The target was the pyrin domain of human interferon-inducible protein AIM2.

Target sequence: MESKYKEILLLTGLDNITDEELDRFKFFLSDEFNIATGKLHTANRIQVATLMIQNAGAVSAVMKTIRIFQKLNYMLLAKRLQEEKEK

Starting minibinder sequence: SKEAKLEFEFLQEAYVIFFPIFEKMSEKEQEKIMKLFMEAFEQNLSDKDLKKLKEKVYNEIPERVKKEPGLEKLFNNAFDDLVKAYRKYKAQ

Folding the sequences together gives this model.
């Protein structure tokens, strides 16, 4: 069952964000997991998904990813609204 | 895969639909309900199964939250929207 949840996290989540967005994802993730910050800093997308599932279990990893993506999307939406205001 | 993408999109929408209830709940309490939604998406639920799902989800809401005025109406509206989202993503 872990491979199915790795697929969900990678194919629909982490693979679809830029390296810059991944760094922001890791920032939000450090508050949620007992994972050493240095270990997250060097982790690629596969390693991040593996660490999330190992530390929190598959359901929690998916839910936390959804929450973090909403935070990232909120920041993007706020930037778009500010840009529209300045036009 | 397409199925994994659709499941993630469904779960994102389900989280938004249920947020007014989830904000009153702990993270672990929310996870129990999200697990039910994950399991539901991985199956092809009939209308009868969806009614059973509604009962399971409601039972996972803690009593302290159920006591809040209007919670049952809020839940019924949220679950109706969840069923619409479920059917939307399963139809693709």
């Amino acid at each position: 069952m872990e491979s199915k949840y790795k697929e969900i996290l990678l194919l629909t989540g982490l693979d679809n964000i830029t390296d810059e967005e991944l760094d922001r994802f890791k920032f939000f993730l450090s508050d949620e997991f007992n994972i050493a910050t240095g270990k997250l800093h060097t982790a690629n997308r596969i390693q991040v998904a593996t660490l999330m599932i190992q530390n929190a279990g598959a359901v929690s990893a998916v839910m936390k990813t959804i929450r973090i993506f909403q935070k990232l999307n909120y920041m993007l939406l706020a930037k778009r609204l500010q840009e529209e205001k300045e036009k | 895969s397409k199925e994994a993408k659709l499941e993630f999109e469904f779960l994102q929408e389900a989280y938004v639909i249920f947020f007014p209830i989830f904000e009153k709940m702990s993270e672990k309490e929310q996870e129990k309900i999200m697990k039910l939604f994950m399991e539901a998406f991985e199956q092809n639920l009939s209308d009868k199964d969806l009614k059973k799902l509604k009962e399971k989800v409601y039972n996972e809401i803690p009593e302290r939250v159920k006591k809040e005025p209007g919670l049952e109406k809020l839940f019924n509206n949220a679950f109706d929207d969840l069923v619409k989202a479920y059917r939307k993503y399963k139809a693709q």

Every structure and binding outcome below came from prediction rather than measurement.

## Candidate 1

With S to W at position 1, E to Y at 7 and K to Q at 35, the binder's predicted hold on the target stayed about the same. In the terminal loop, W1 traded a hydrogen bond to target E7 for packing against target I8 and T12. On helix 1, Y7 met target Y5 and L9 instead of I8, while Q35 on helix 2 still touched target V59. The starting design remained the baseline.

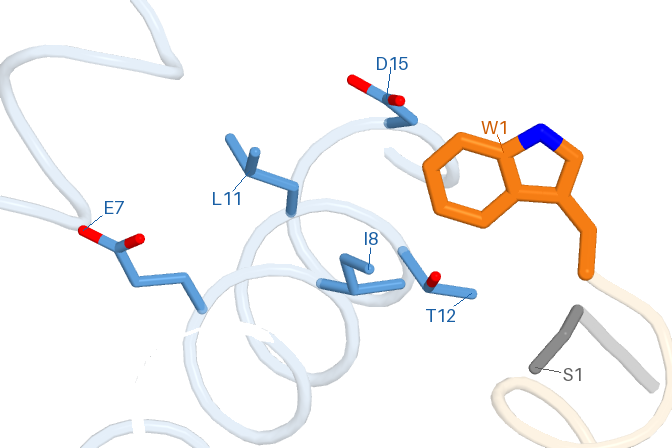
S to W at position 1 near target E7, I8 and T12, with the old side chain gray, the new one orange and target residues blue. In every panel, a dashed line is a polar contact in that particular model; only those that persist from model to model count as bonds in the text.

## Candidate 2

The computed verdict on M to F at position 34 and K to E at 35, both on helix 2, was improved binding. M34 had only grazed target M63 and I66, whereas F34 lay against target V59, V62, M63 and I66. Position 35 kept its contact with target V59. The larger ring probably filled this hydrophobic patch better, although the changes were not separated. Both entered the baseline.

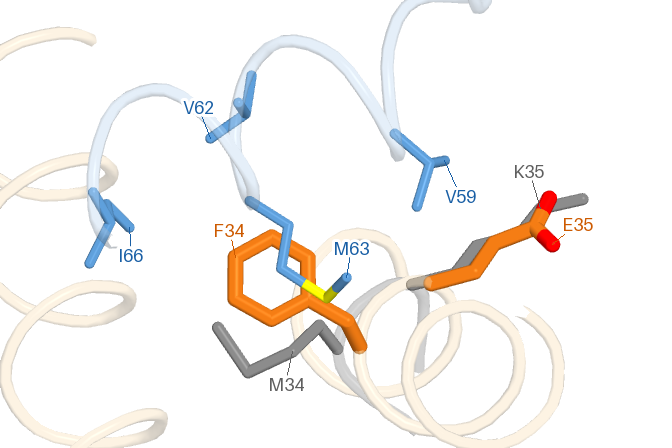
M to F at position 34 and K to E at 35, with target V59, V62, M63 and I66.

## Candidate 3

Predicted affinity for the variant with Q to A at position 12 and F to Y at 41 was essentially unchanged. A12 on helix 1 still reached target I66, suggesting that the glutamine amide had added little. Neither ring at position 41 on helix 2 consistently touched the target. The baseline was retained.

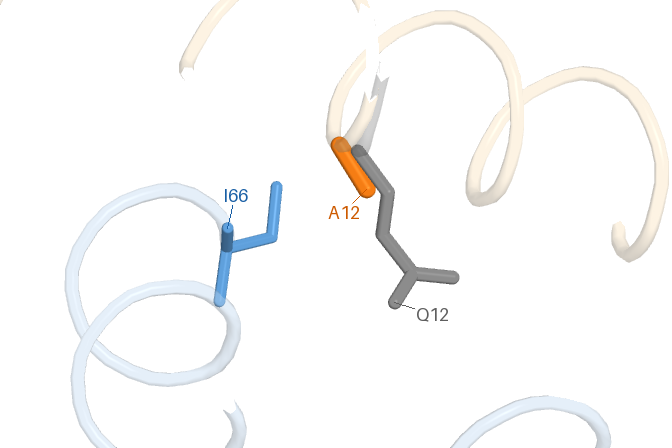
Q to A at position 12, with target I66.

## Candidate 4

Once E to F at position 7 and Q to M at 12 were made, the modelled interaction was strengthened. Position 7 gave up a salt bridge to target K4 and contact with target I8 to rest against target Y5 and L9. M12 kept the contact with target I66, and binder F8 gained one with target L9. Both nonpolar replacements plausibly suited their hydrophobic partners, but neither could be credited alone. This candidate became the baseline.

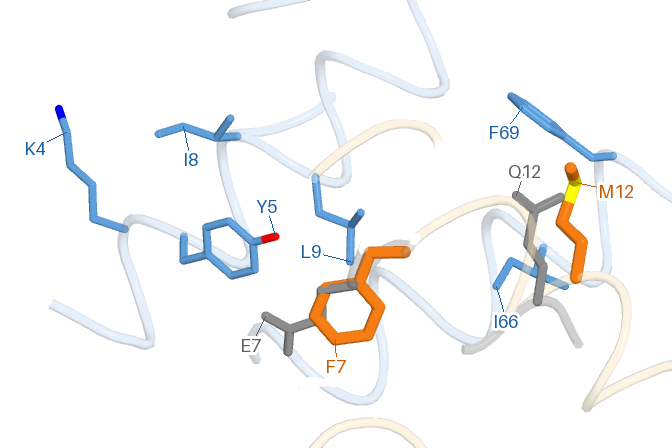
E to F at position 7 and Q to M at 12, with target K4, Y5, I8, L9 and I66.

## Candidate 5

The changes Q to E at position 30 and F to V at 34 severely hurt predicted binding. E30 on helix 2 stayed against target M63 and added a salt bridge to target R67. V34 reached only target M63, losing V62 and I66. Valine was probably too short for the patch, and the new charge pair did not rescue the design. Neither change was kept.

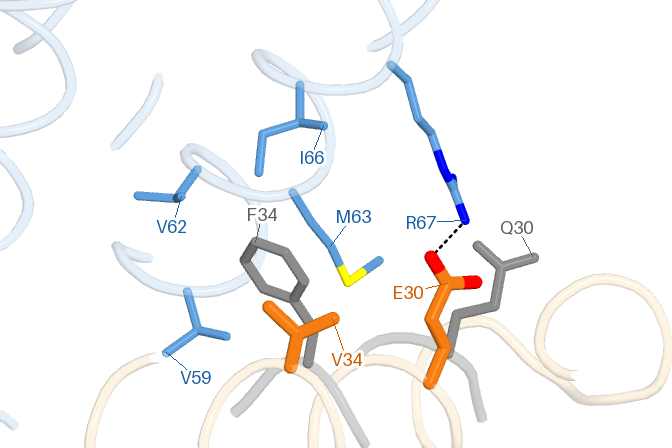
F to V at position 34 and Q to E at 30, with target V62, M63, I66 and R67.

## Candidate 6

With K to E at position 2, F to Q at 19 and R to Y at 64, the binder's predicted hold tightened slightly. On helix 1, Q19 formed a hydrogen bond to target Q70, where phenylalanine had made no lasting contact. Binder positions 2 and 64, on helices 1 and 4, had no stable target partner before or after. The new bond was therefore a plausible, unproven cause. All three changes joined the baseline.

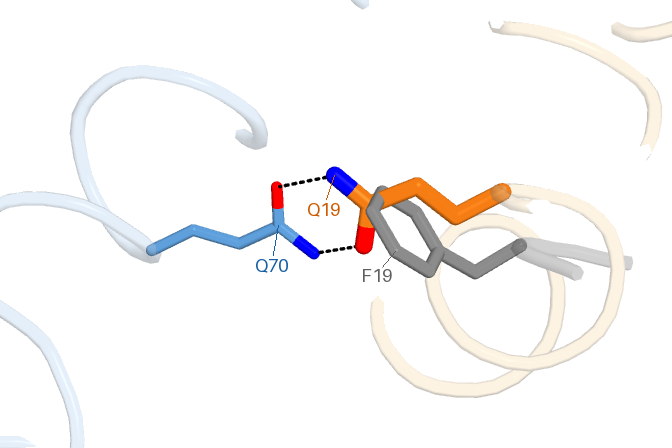
F to Q at position 19, with target Q70.

## Candidate 7

For Y to F at position 15 and M to F at 38, the computed verdict was unchanged binding. F15 on helix 1 retained target M63, I66, R67 and Q70, suggesting that the hydroxyl was dispensable. F38 on helix 2 kept target K6 and V59 and exchanged V62 for L9, apparently an even trade of nonpolar partners. The baseline stood.

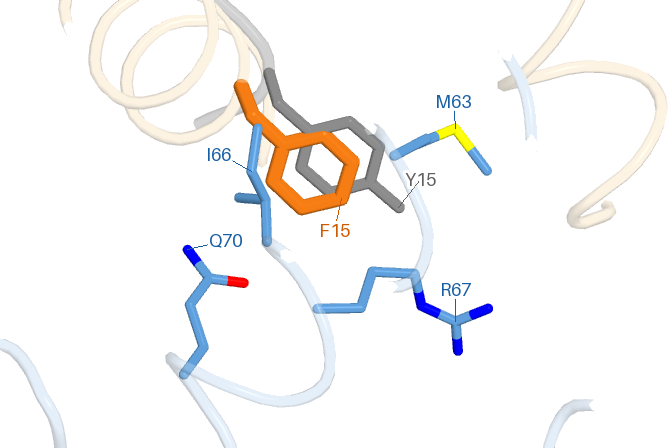
Y to F at position 15, with target M63, I66, R67 and Q70.

## Candidate 8

Predicted affinity for the variant with F to V at position 7, S to P at 26 and F to M at 34 went down. V7 kept target L9 but lost Y5, and M34 kept target M63 but lost V62 and I66. Binder loop position 26 did not engage the target in either form. Removing two interface rings probably explained the decline, and the changes were dropped.

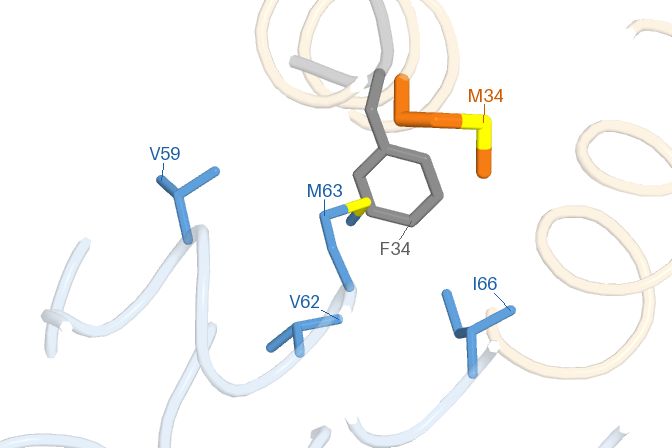
F to M at position 34, with target V59, V62, M63 and I66.

## Candidate 9

Once F to M at position 7 and M to Q at 12 were made, the modelled interaction was weakened. M7 lay against target I8 instead of Y5 and L9, and binder F8 lost target L9 and G13. Q12 still touched target I66. Helix 1 had regained several of its starting contacts, suggesting that a flexible methionine at 7 did not position it as a ring did, though the return to Q12 may also have mattered. The baseline was unchanged.

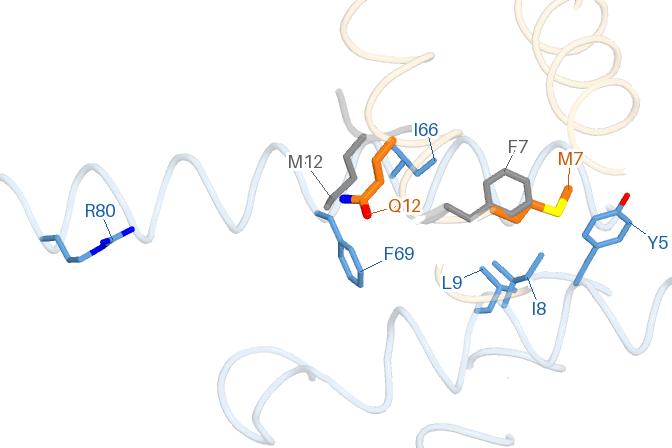
F to M at position 7 and M to Q at 12, with target Y5, I8, L9 and I66.

## Candidate 10

The changes Y to F at position 15 and V to L at 83 were neutral for predicted binding. F15 again preserved the tyrosine's contacts, and position 83 on helix 5 remained without a regular target partner. Binder F7 shifted from target Y5 and L9 to I8, and the contacts did not explain why this carried no evident cost. Neither change was adopted.

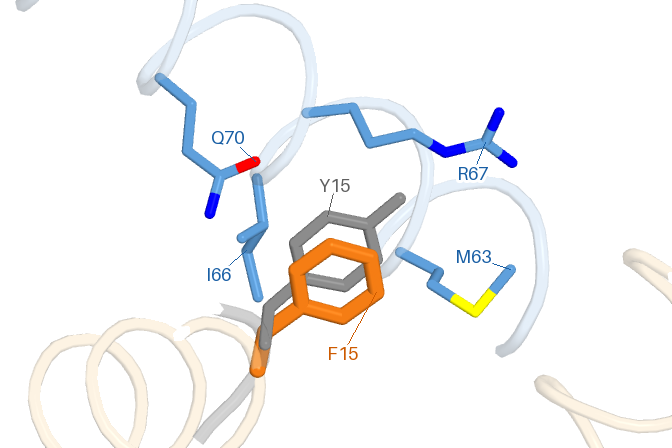
Y to F at position 15, beside target M63, I66, R67 and Q70.

## Candidate 11

With E to N at position 31 and E to Y at 35, the binder's predicted hold loosened sharply. E31 on helix 2 had hydrogen-bonded to target S60 and rested against target S60 and M63, but the shorter N31 met only target V59. Y35 merely brushed target M1, Y5 and V59, and binder F7 left target Y5 and L9. Either the lost hydrogen bond or a poorly fitting ring could have unsettled the interface. The baseline was kept.

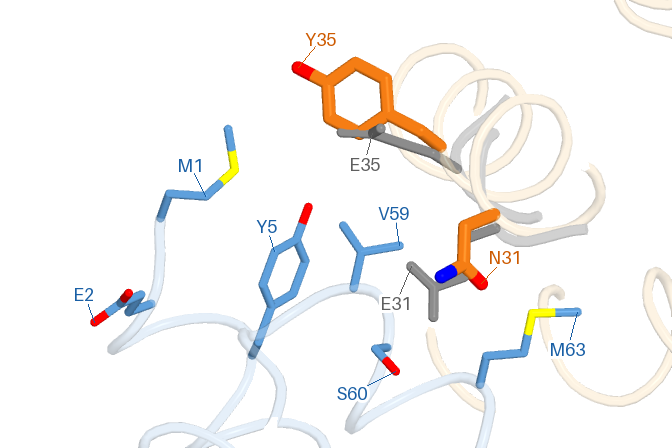
E to N at position 31 and E to Y at 35, with target Y5, V59, S60 and M63.

## Candidate 12

The computed verdict on K to T at position 5, F to L at 8 and M to V at 38 was roughly unchanged binding. On helix 1, T5 reached target K85, where lysine had grazed target T12. F8 had contacted target L9, G13, T65, I66 and F69, while L8 only skimmed L9 and G13. Position 38 went from packing against target K6, V59 and V62 to faint contact with Y5 and K6. The contacts did not explain this tolerance. No change was carried forward.

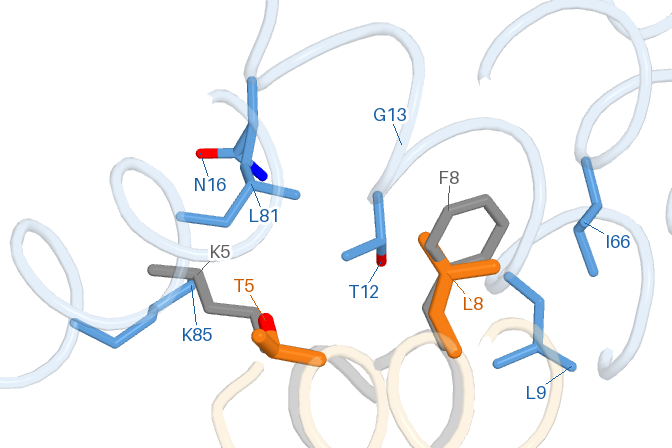
F to L at position 8 and K to T at 5, with target L9, T12, G13, I66 and K85.

## Candidate 13

Predicted affinity for the variant with A to F at position 4 and M to D at 12 fell. On helix 1, F4 met target E7 and I8 instead of T12. D12 kept target I66 and gained a hydrogen bond to target Y74, but binder F7 and F8 both lost target L9. Bulk at 4 may have displaced the helix, or a charge beside target I66 may have been costly. The baseline stayed in place.

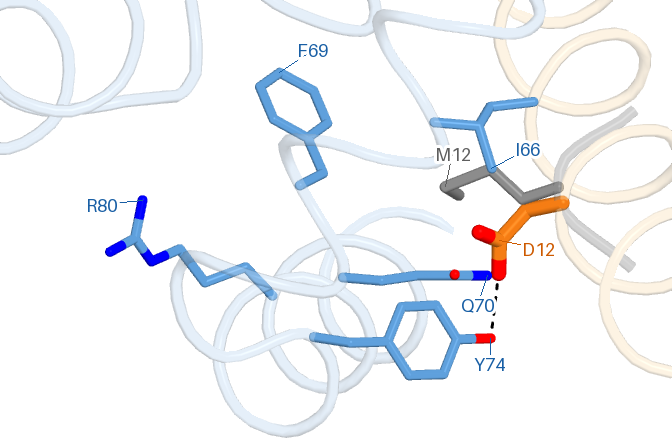
M to D at position 12, with target I66, F69 and Y74.

## Candidate 14

Once K to E at position 5 and E to I at 35 were made, the modelled interaction was probably weakened. E5 settled against target T12, and I35 kept target V59 while removing a like charge near target E2. Elsewhere, binder Y15 and Q30 lost target M63, and binder E39 approached target E2, which may have offset any relief. Neither change was retained.

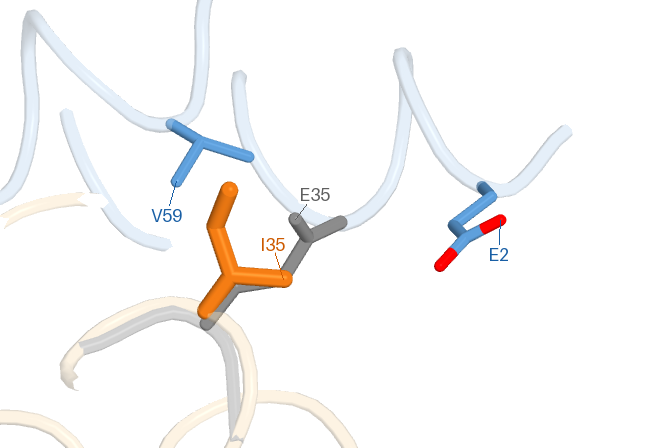
E to I at position 35, with target E2 and V59.

## The resulting design

Candidate 6 was the best overall, with far better predicted binding than the start and a moderately confident interface model. It carried F34 and E35 from candidate 2, F7 and M12 from candidate 4, and its own E2, Q19 and Y64.

Final sequence: SEEAKLFFEFLMEAYVIFQPIFEKMSEKEQEKIFELFMEAFEQNLSDKDLKKLKEKVYNEIPEYVKKEPGLEKLFNNAFDDLVKAYRKYKAQ

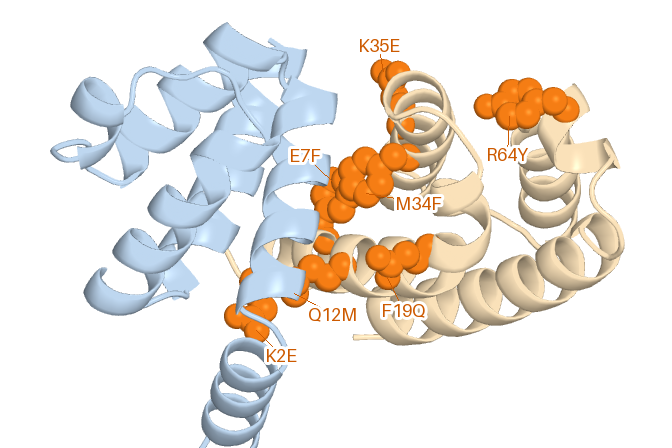
The final complex, with the target pale blue, the binder pale orange and side chains that differ from the start as orange spheres.

## What the target wanted

Because changes came in groups, preferences at single positions remained inferences. The predictions favored hydrophobic packing from binder helices 1 and 2, most clearly phenylalanine at 34 against target V62, M63 and I66. They also favored phenylalanine at 7 near target Y5 and L9, paired with methionine at 12 against target I66. Tyrosine at 7 reached the same partners without a gain in its candidate, so those contacts alone guaranteed nothing.

Around this core, the favored design placed E31 at target S60, Q19 at target Q70, E35 against target V59, and the unvaried E27 in salt bridges with target K64 and R67. Either tyrosine or phenylalanine served at binder position 15, and positions 8 and 38 tolerated smaller nonpolar residues.

The predictions disfavored candidates that removed the ring at 7 or 34, combined asparagine at 31 with tyrosine at 35, or combined a bulky residue at 4 with aspartate at 12. An added salt bridge or hydrogen bond did not appear to repay the loss of central hydrophobic packing.